Changes to a nanobody designed against Acinetobacter qingfengensis TusB

Target, sulfurtransferase complex subunit TusB: MQNFDQLFILQCNYHRITKMLDELTAIAEHTAQIVLIEDAVFALNHPKIAAFKNIAILSSDAHLLSTPIESTVRYIDYDELADFIAHAKKVITWK

Starting binder, a 125-residue nanobody: QVQLVESGGGLVQAGGSLRLSCAASGRTSSIAITGWFRQAPGKEREFVAAIISAGGDTYYADSVKGRFTISRDNAKNTVYLQMNSLKPEDTAVYYCAATSWTFRDVPDQSLYEYWGQGTQVTVSS

The two are predicted to dock like this:
Amino acid sequence: MQNFDQLFILQCNYHRITKMLDELTAIAEHTAQIVLIEDAVFALNHPKIAAFKNIAILSSDAHLLSTPIESTVRYIDYDELADFIAHAKKVITWK
Amino acid sequence: QVQLVESGGGLVQAGGSLRLSCAASGRTSSIAITGWFRQAPGKEREFVAAIISAGGDTYYADSVKGRFTISRDNAKNTVYLQMNSLKPEDTAVYYCAATSWTFRDVPDQSLYEYWGQGTQVTVSS
């Protein structure tokens, strides 16, 4: 059972990733839990993701990564994502 | 939680072959890396091979390259280690391990969250 102050669920298309990360770094704490969904998994290739230490992806989207061991990320399933949402003080979704 | 159960160990002549199985149960969709480690009597446990769930990339210790093959059957949630051209120095207890995290140092056993009980492989000369 894991509690979070901030949970960010990032679900943007590929070409919006840089703008999303700019906005995220302006408002998110370094300890925020980040969940990347769909095309947002490509944020792992962007230098700004290094500011966050708690990065998870849905395991169903892991196939989009060409080199999955270059970044330290946690795979979660939908049940775990529901648990994250239930235990977060703030949930912010980004599309 | 993930449970891992190894099978397929036994006694085999040098030059022979054996296939180990690691059946995973529980929250298996969260597994990112599955690996095999082994421990010979009086030695430290060492990395043998690993497979990444996404994409199926594989990693091998130098001592087993070309002789051992790791593979995965997604439908059965089972990872296999095919061991060919076995040598007496391959004698060990073989452990299956898994983690929900990716990391660059795939051979680092301290990064693996779940462990099986082990299966004995004995290679006679």

Numbering is sequential along each chain and follows no antibody scheme. The site centres on the target's R74–I76 strand, the loop before it and the nearby acidic residues D77 and E80. The binder's CDR3 pairs with the backbone of target V73 and Y75, CDR1 faces the acidic pair, and CDR2 rests against target A62, P68 and I69. All structures and binding outcomes here are computed, with no measurements behind them.

Step 1 combines A32I and T102F. Binder A32 touches target Y75, while binder T102 lies against P68, I69, V73 and Y75 and hydrogen-bonds to the backbone of P68, S71 and V73. When introduced into this binder, the changes are predicted to impair binding. No reliable pose emerges. Two larger side chains may crowd target Y75, but neither can be blamed alone.

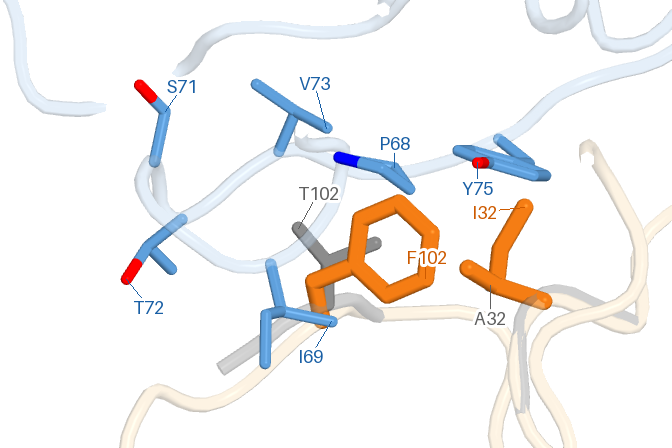
T102F and A32I overlaid on the earlier pose near target I69, V73 and Y75, with old side chains gray, new ones orange and target residues blue. Throughout, dashed lines are the polar contacts of just the one model drawn; only those that persist from model to model count as bonds in the text.

Step 2 pairs S30N with W101E. Binder S30 hydrogen-bonds to target E80, and binder W101 covers target T72, V73 and R74. In the prediction, the binder bearing both underperforms the running best. Its placement is uncertain; losing the ring or disturbing the hydrogen bond could each contribute.

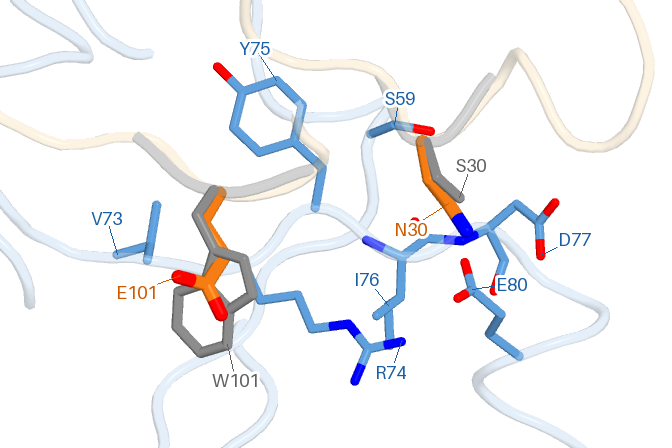
W101E and S30N overlaid on the earlier pose near target V73, R74 and E80.

Step 3, R27S, replaces an arginine that forms a salt bridge with target D77 and leans on E80. Predicted binding under this change is impaired. The new contacts are unresolved, but serine is short and neutral, so the lost charge pairing is a likely cause.

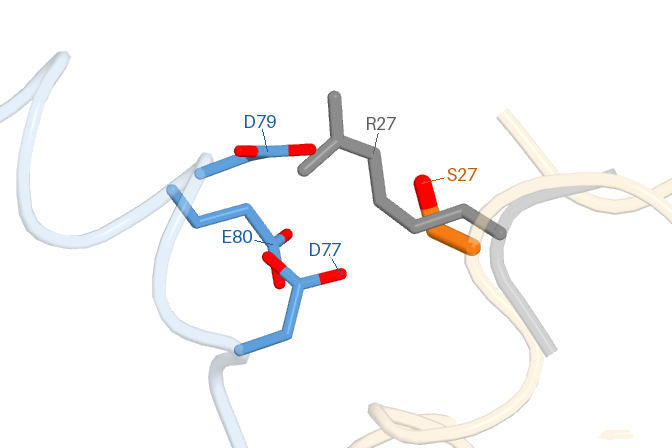
R27S with target D77, D79 and E80.

Step 4, T102L, replaces the threonine that hydrogen-bonds to the backbone of the target loop. Of the running best and this variant, the better predicted binder is the variant, and T102L is carried forward. Leucine keeps the backbone pairing with target V73 and nestles against T67, I69, V73 and Y75, while binder I52 loses touch with I69. Nonpolar packing here apparently outweighs the bonds made by threonine's hydroxyl.

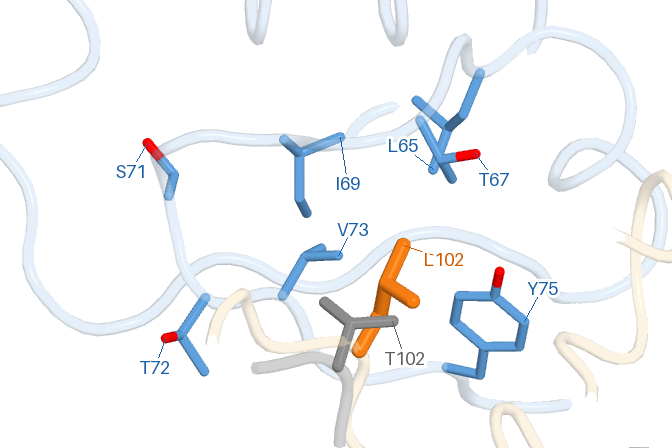
T102L with target T67, I69, V73 and Y75.

Step 5, W101Y, exchanges the tryptophan lying over target T72, V73 and R74. Tighter binding is computed, and the change is kept. Tyrosine retains T72 and R74, though neither it nor binder L102 now packs against V73. The smaller, more polar ring may suit these polar neighbours, but the contacts alone do not explain the gain.

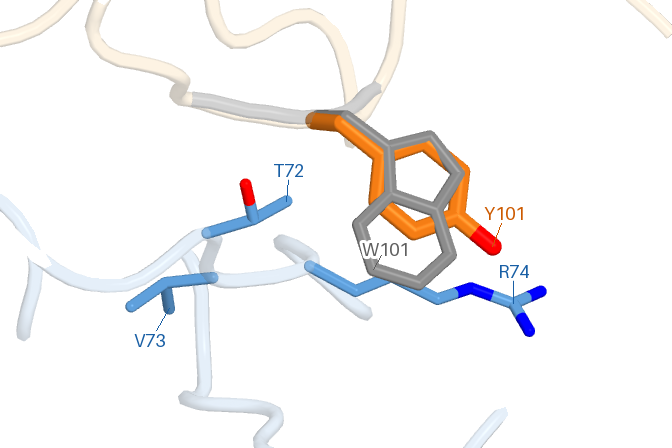
W101Y with target T72, V73 and R74.

Step 6, L102Y, alters the leucine seated among target T67, I69 and Y75. In this binder, the change is predicted to impair binding severely. No dependable pose is found, and the space that accepts leucine may be too confined for a rigid phenol ring.

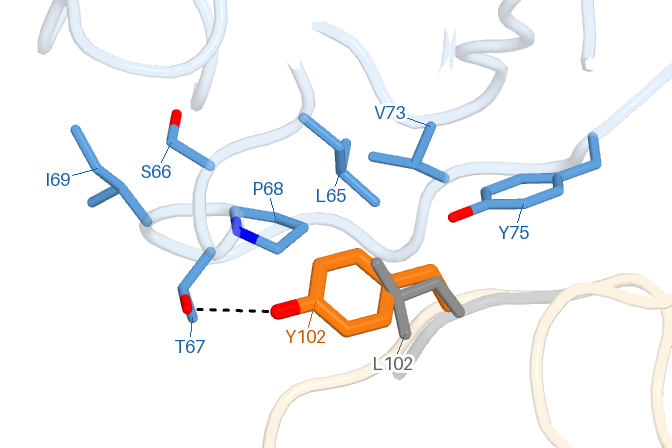
L102Y with target T67, I69, V73 and Y75.

Step 7 combines S100T and Y101Q. Binder S100 pairs backbone to backbone with target Y75, and binder Y101 rests on target T72 and R74. The binder bearing both is predicted to fall far short of the running best. It cannot be placed reliably, and this step alone cannot separate added branching at 100 from loss of the ring at 101.

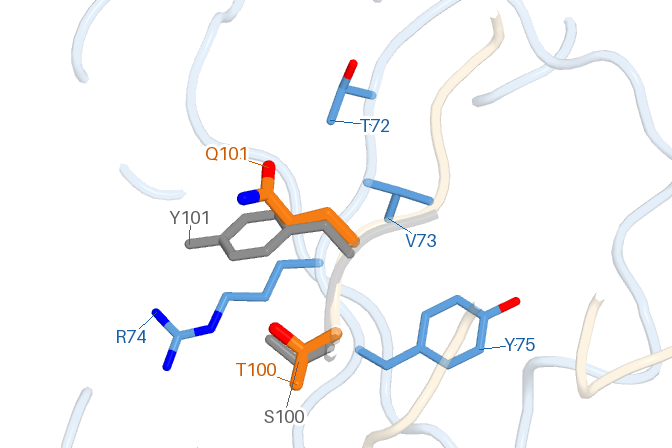
Y101Q and S100T with target T72, R74 and Y75.

Step 8, D57G, removes a CDR2 side chain that, in the running best, hydrogen-bonds to target T67. Modelled binding is impaired. Glycine makes no lasting target contact, so the missing bond probably matters, perhaps along with added loop flexibility.

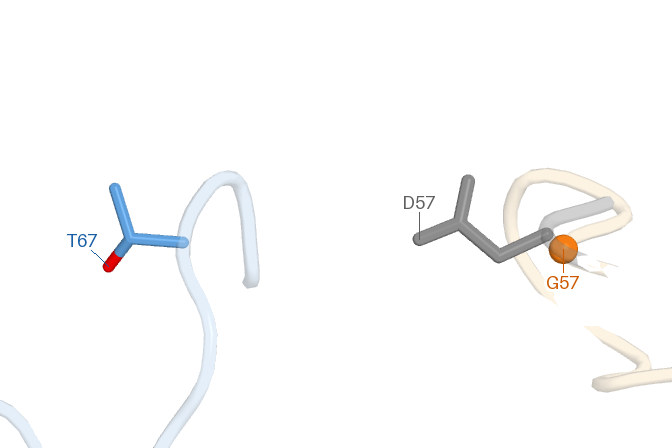
D57G with target T67.

Step 9 joins S30D and S100G, replacing serines that bond to target E80 and the Y75 backbone, respectively. Of the two designs, the running best is by far the better predicted binder. The variant has no trustworthy pose. Aspartate may be repelled by target D77 and E80, and glycine may loosen CDR3, but neither effect is isolated.

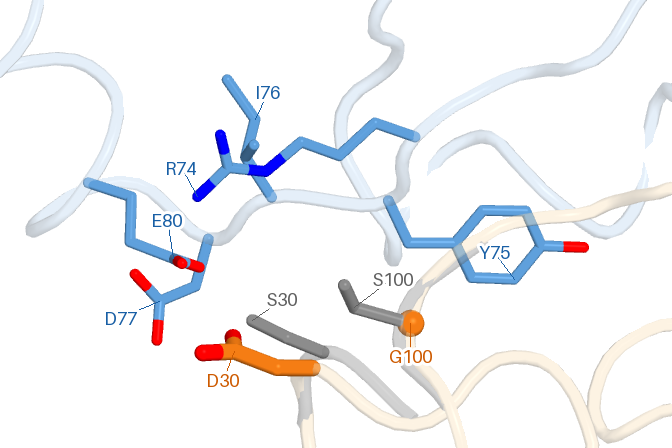
S30D and S100G overlaid on the earlier pose near target Y75, D77 and E80.

Step 10, Y101G, removes the ring that lies on target T72 and R74. Much weaker binding is computed, with no settled placement. Glycine offers no side chain for packing and probably also makes the backbone-paired stretch of CDR3 more mobile.

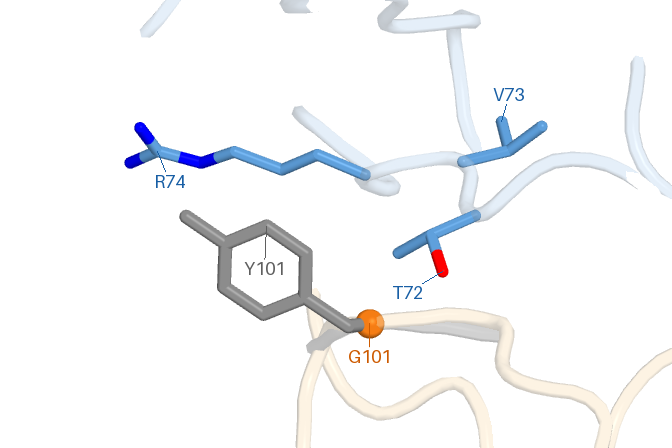
Y101G overlaid on the earlier pose near target T72, V73 and R74.

Step 11 combines I52L and R104Q. Binder I52 only grazes target Y75, whereas binder R104 forms a salt bridge with target E70. Together the changes have essentially no predicted effect on binding, and they are not kept. L52 brushes target T67, and Q104 makes glancing contact with I69 and E70. The salt bridge seems dispensable, unless the two changes offset each other.

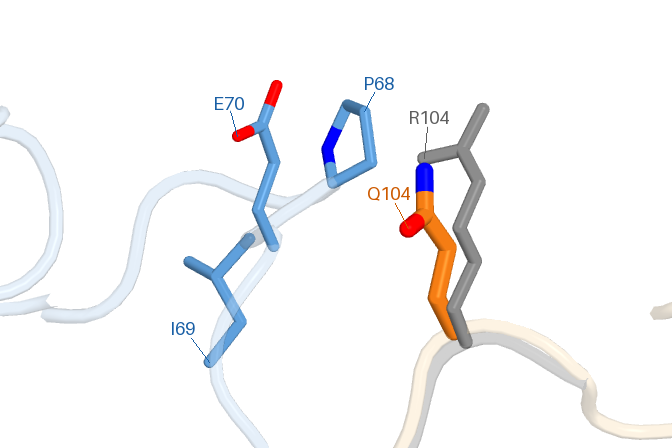
R104Q with target P68, I69 and E70.

Step 12, S100D, changes the serine paired with the backbone of target Y75. The binder bearing it greatly underperforms the running best in the prediction. Its contacts cannot be assigned. Although target R74 is close, a short carboxylate may be poorly solvated here or repelled by target E80.

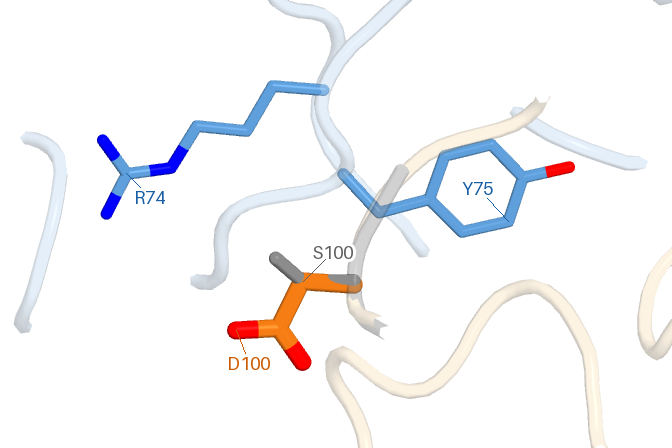
S100D overlaid on the earlier pose near target R74 and Y75.

Step 13 combines S100N and L102G. The old residues pair with the backbone of target Y75 and V73, respectively, and the leucine also contacts T67, I69 and Y75. Predicted binding is strongly impaired, and the pose is uncertain. Emptying the leucine's space is a plausible cause, though asparagine may contribute.

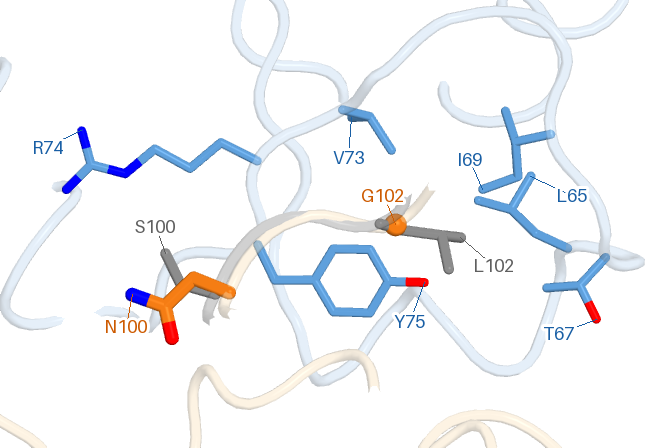
L102G and S100N with target T67, I69, V73 and Y75.

Step 14 makes S100T alone, again at the serine paired with target Y75. Between this variant and the running best, neither is clearly the better predicted binder, so serine stays. Threonine preserves the backbone bond, and binder L102 regains packing against target V73. This tolerance points to Y101Q as the main liability in step 7.

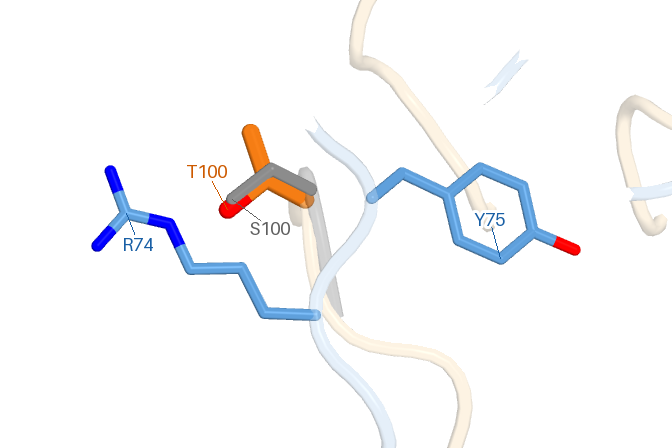
S100T with target R74 and Y75.

Step 15 pairs A32Y with D57F. Binder A32 touches target Y75, and binder D57 hydrogen-bonds to target T67. Far weaker binding is computed for the pair, without a reliable pose. Phenylalanine cannot make the aspartate's hydrogen bond, and tyrosine may not fit where alanine does; either could be responsible.

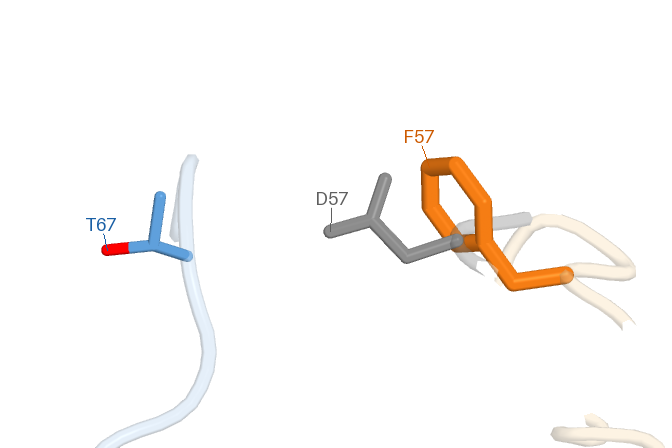
D57F with target T67.

Step 16 combines S100Q and L111K. Binder S100 holds the backbone of target Y75, while binder L111 has no persistent target contact. When introduced together, the changes are predicted to improve binding, and both are kept. Q100 retains the backbone pairing, lies against target R74 and adds hydrogen bonds to the Y75 backbone and to E80. Binder S30 gains a bond to the backbone of target D77. K111 does not engage the target, so glutamine's longer polar reach is the likelier explanation, though it is not tested alone.

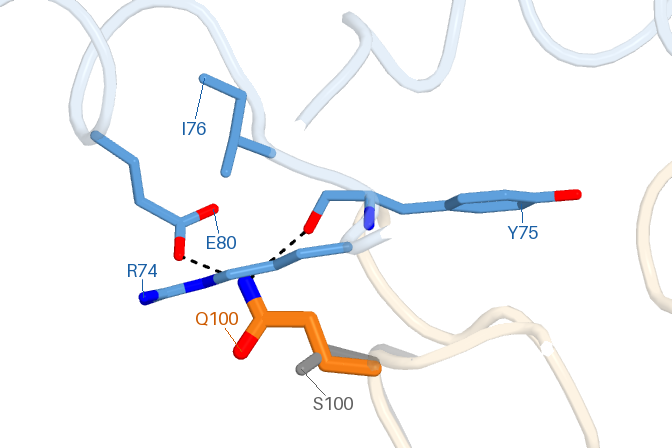
S100Q with target R74, Y75, I76 and E80.

The overall best design carries S100Q, W101Y, T102L and L111K. It is predicted to bind far better than the starting nanobody, and its interface is modelled with confidence.

Final binder: QVQLVESGGGLVQAGGSLRLSCAASGRTSSIAITGWFRQAPGKEREFVAAIISAGGDTYYADSVKGRFTISRDNAKNTVYLQMNSLKPEDTAVYYCAATQYLFRDVPDQSKYEYWGQGTQVTVSS

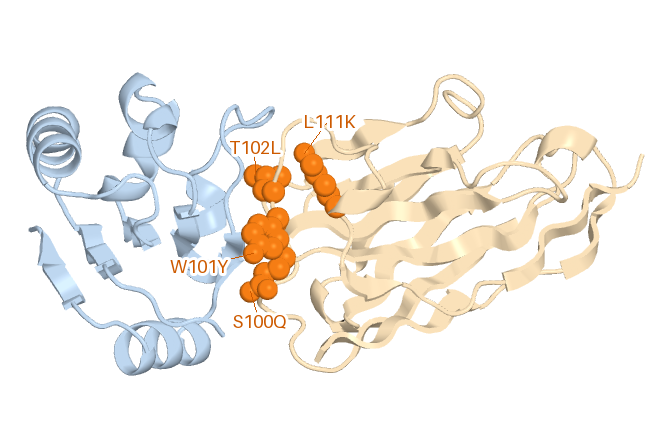
The whole final complex, with the target pale blue, the binder pale orange and side chains that differ from the start as orange spheres.

Against this target, the predictions favor a CDR3 whose positions 100 and 102 pair with the backbone of target Y75 and V73. Binder position 102 does best with a medium-sized aliphatic side chain, leucine, against target T67, I69 and Y75. Position 101 favors an aromatic ring over target T72 and R74, with tyrosine ahead of tryptophan. Position 100 accepts serine or threonine, and in the best design its neutral, polar glutamine reaches target E80.

Around this core, the predictions favor keeping binder R27 opposite target D77 and binder D57 beside target T67, while the salt bridge to target E70 appears less important. They disfavor aspartate at binder position 100, glycine at 101 and tyrosine at 102. Keeping serine at 30 and a small side chain at 32 also looks prudent, although that evidence comes only from paired changes.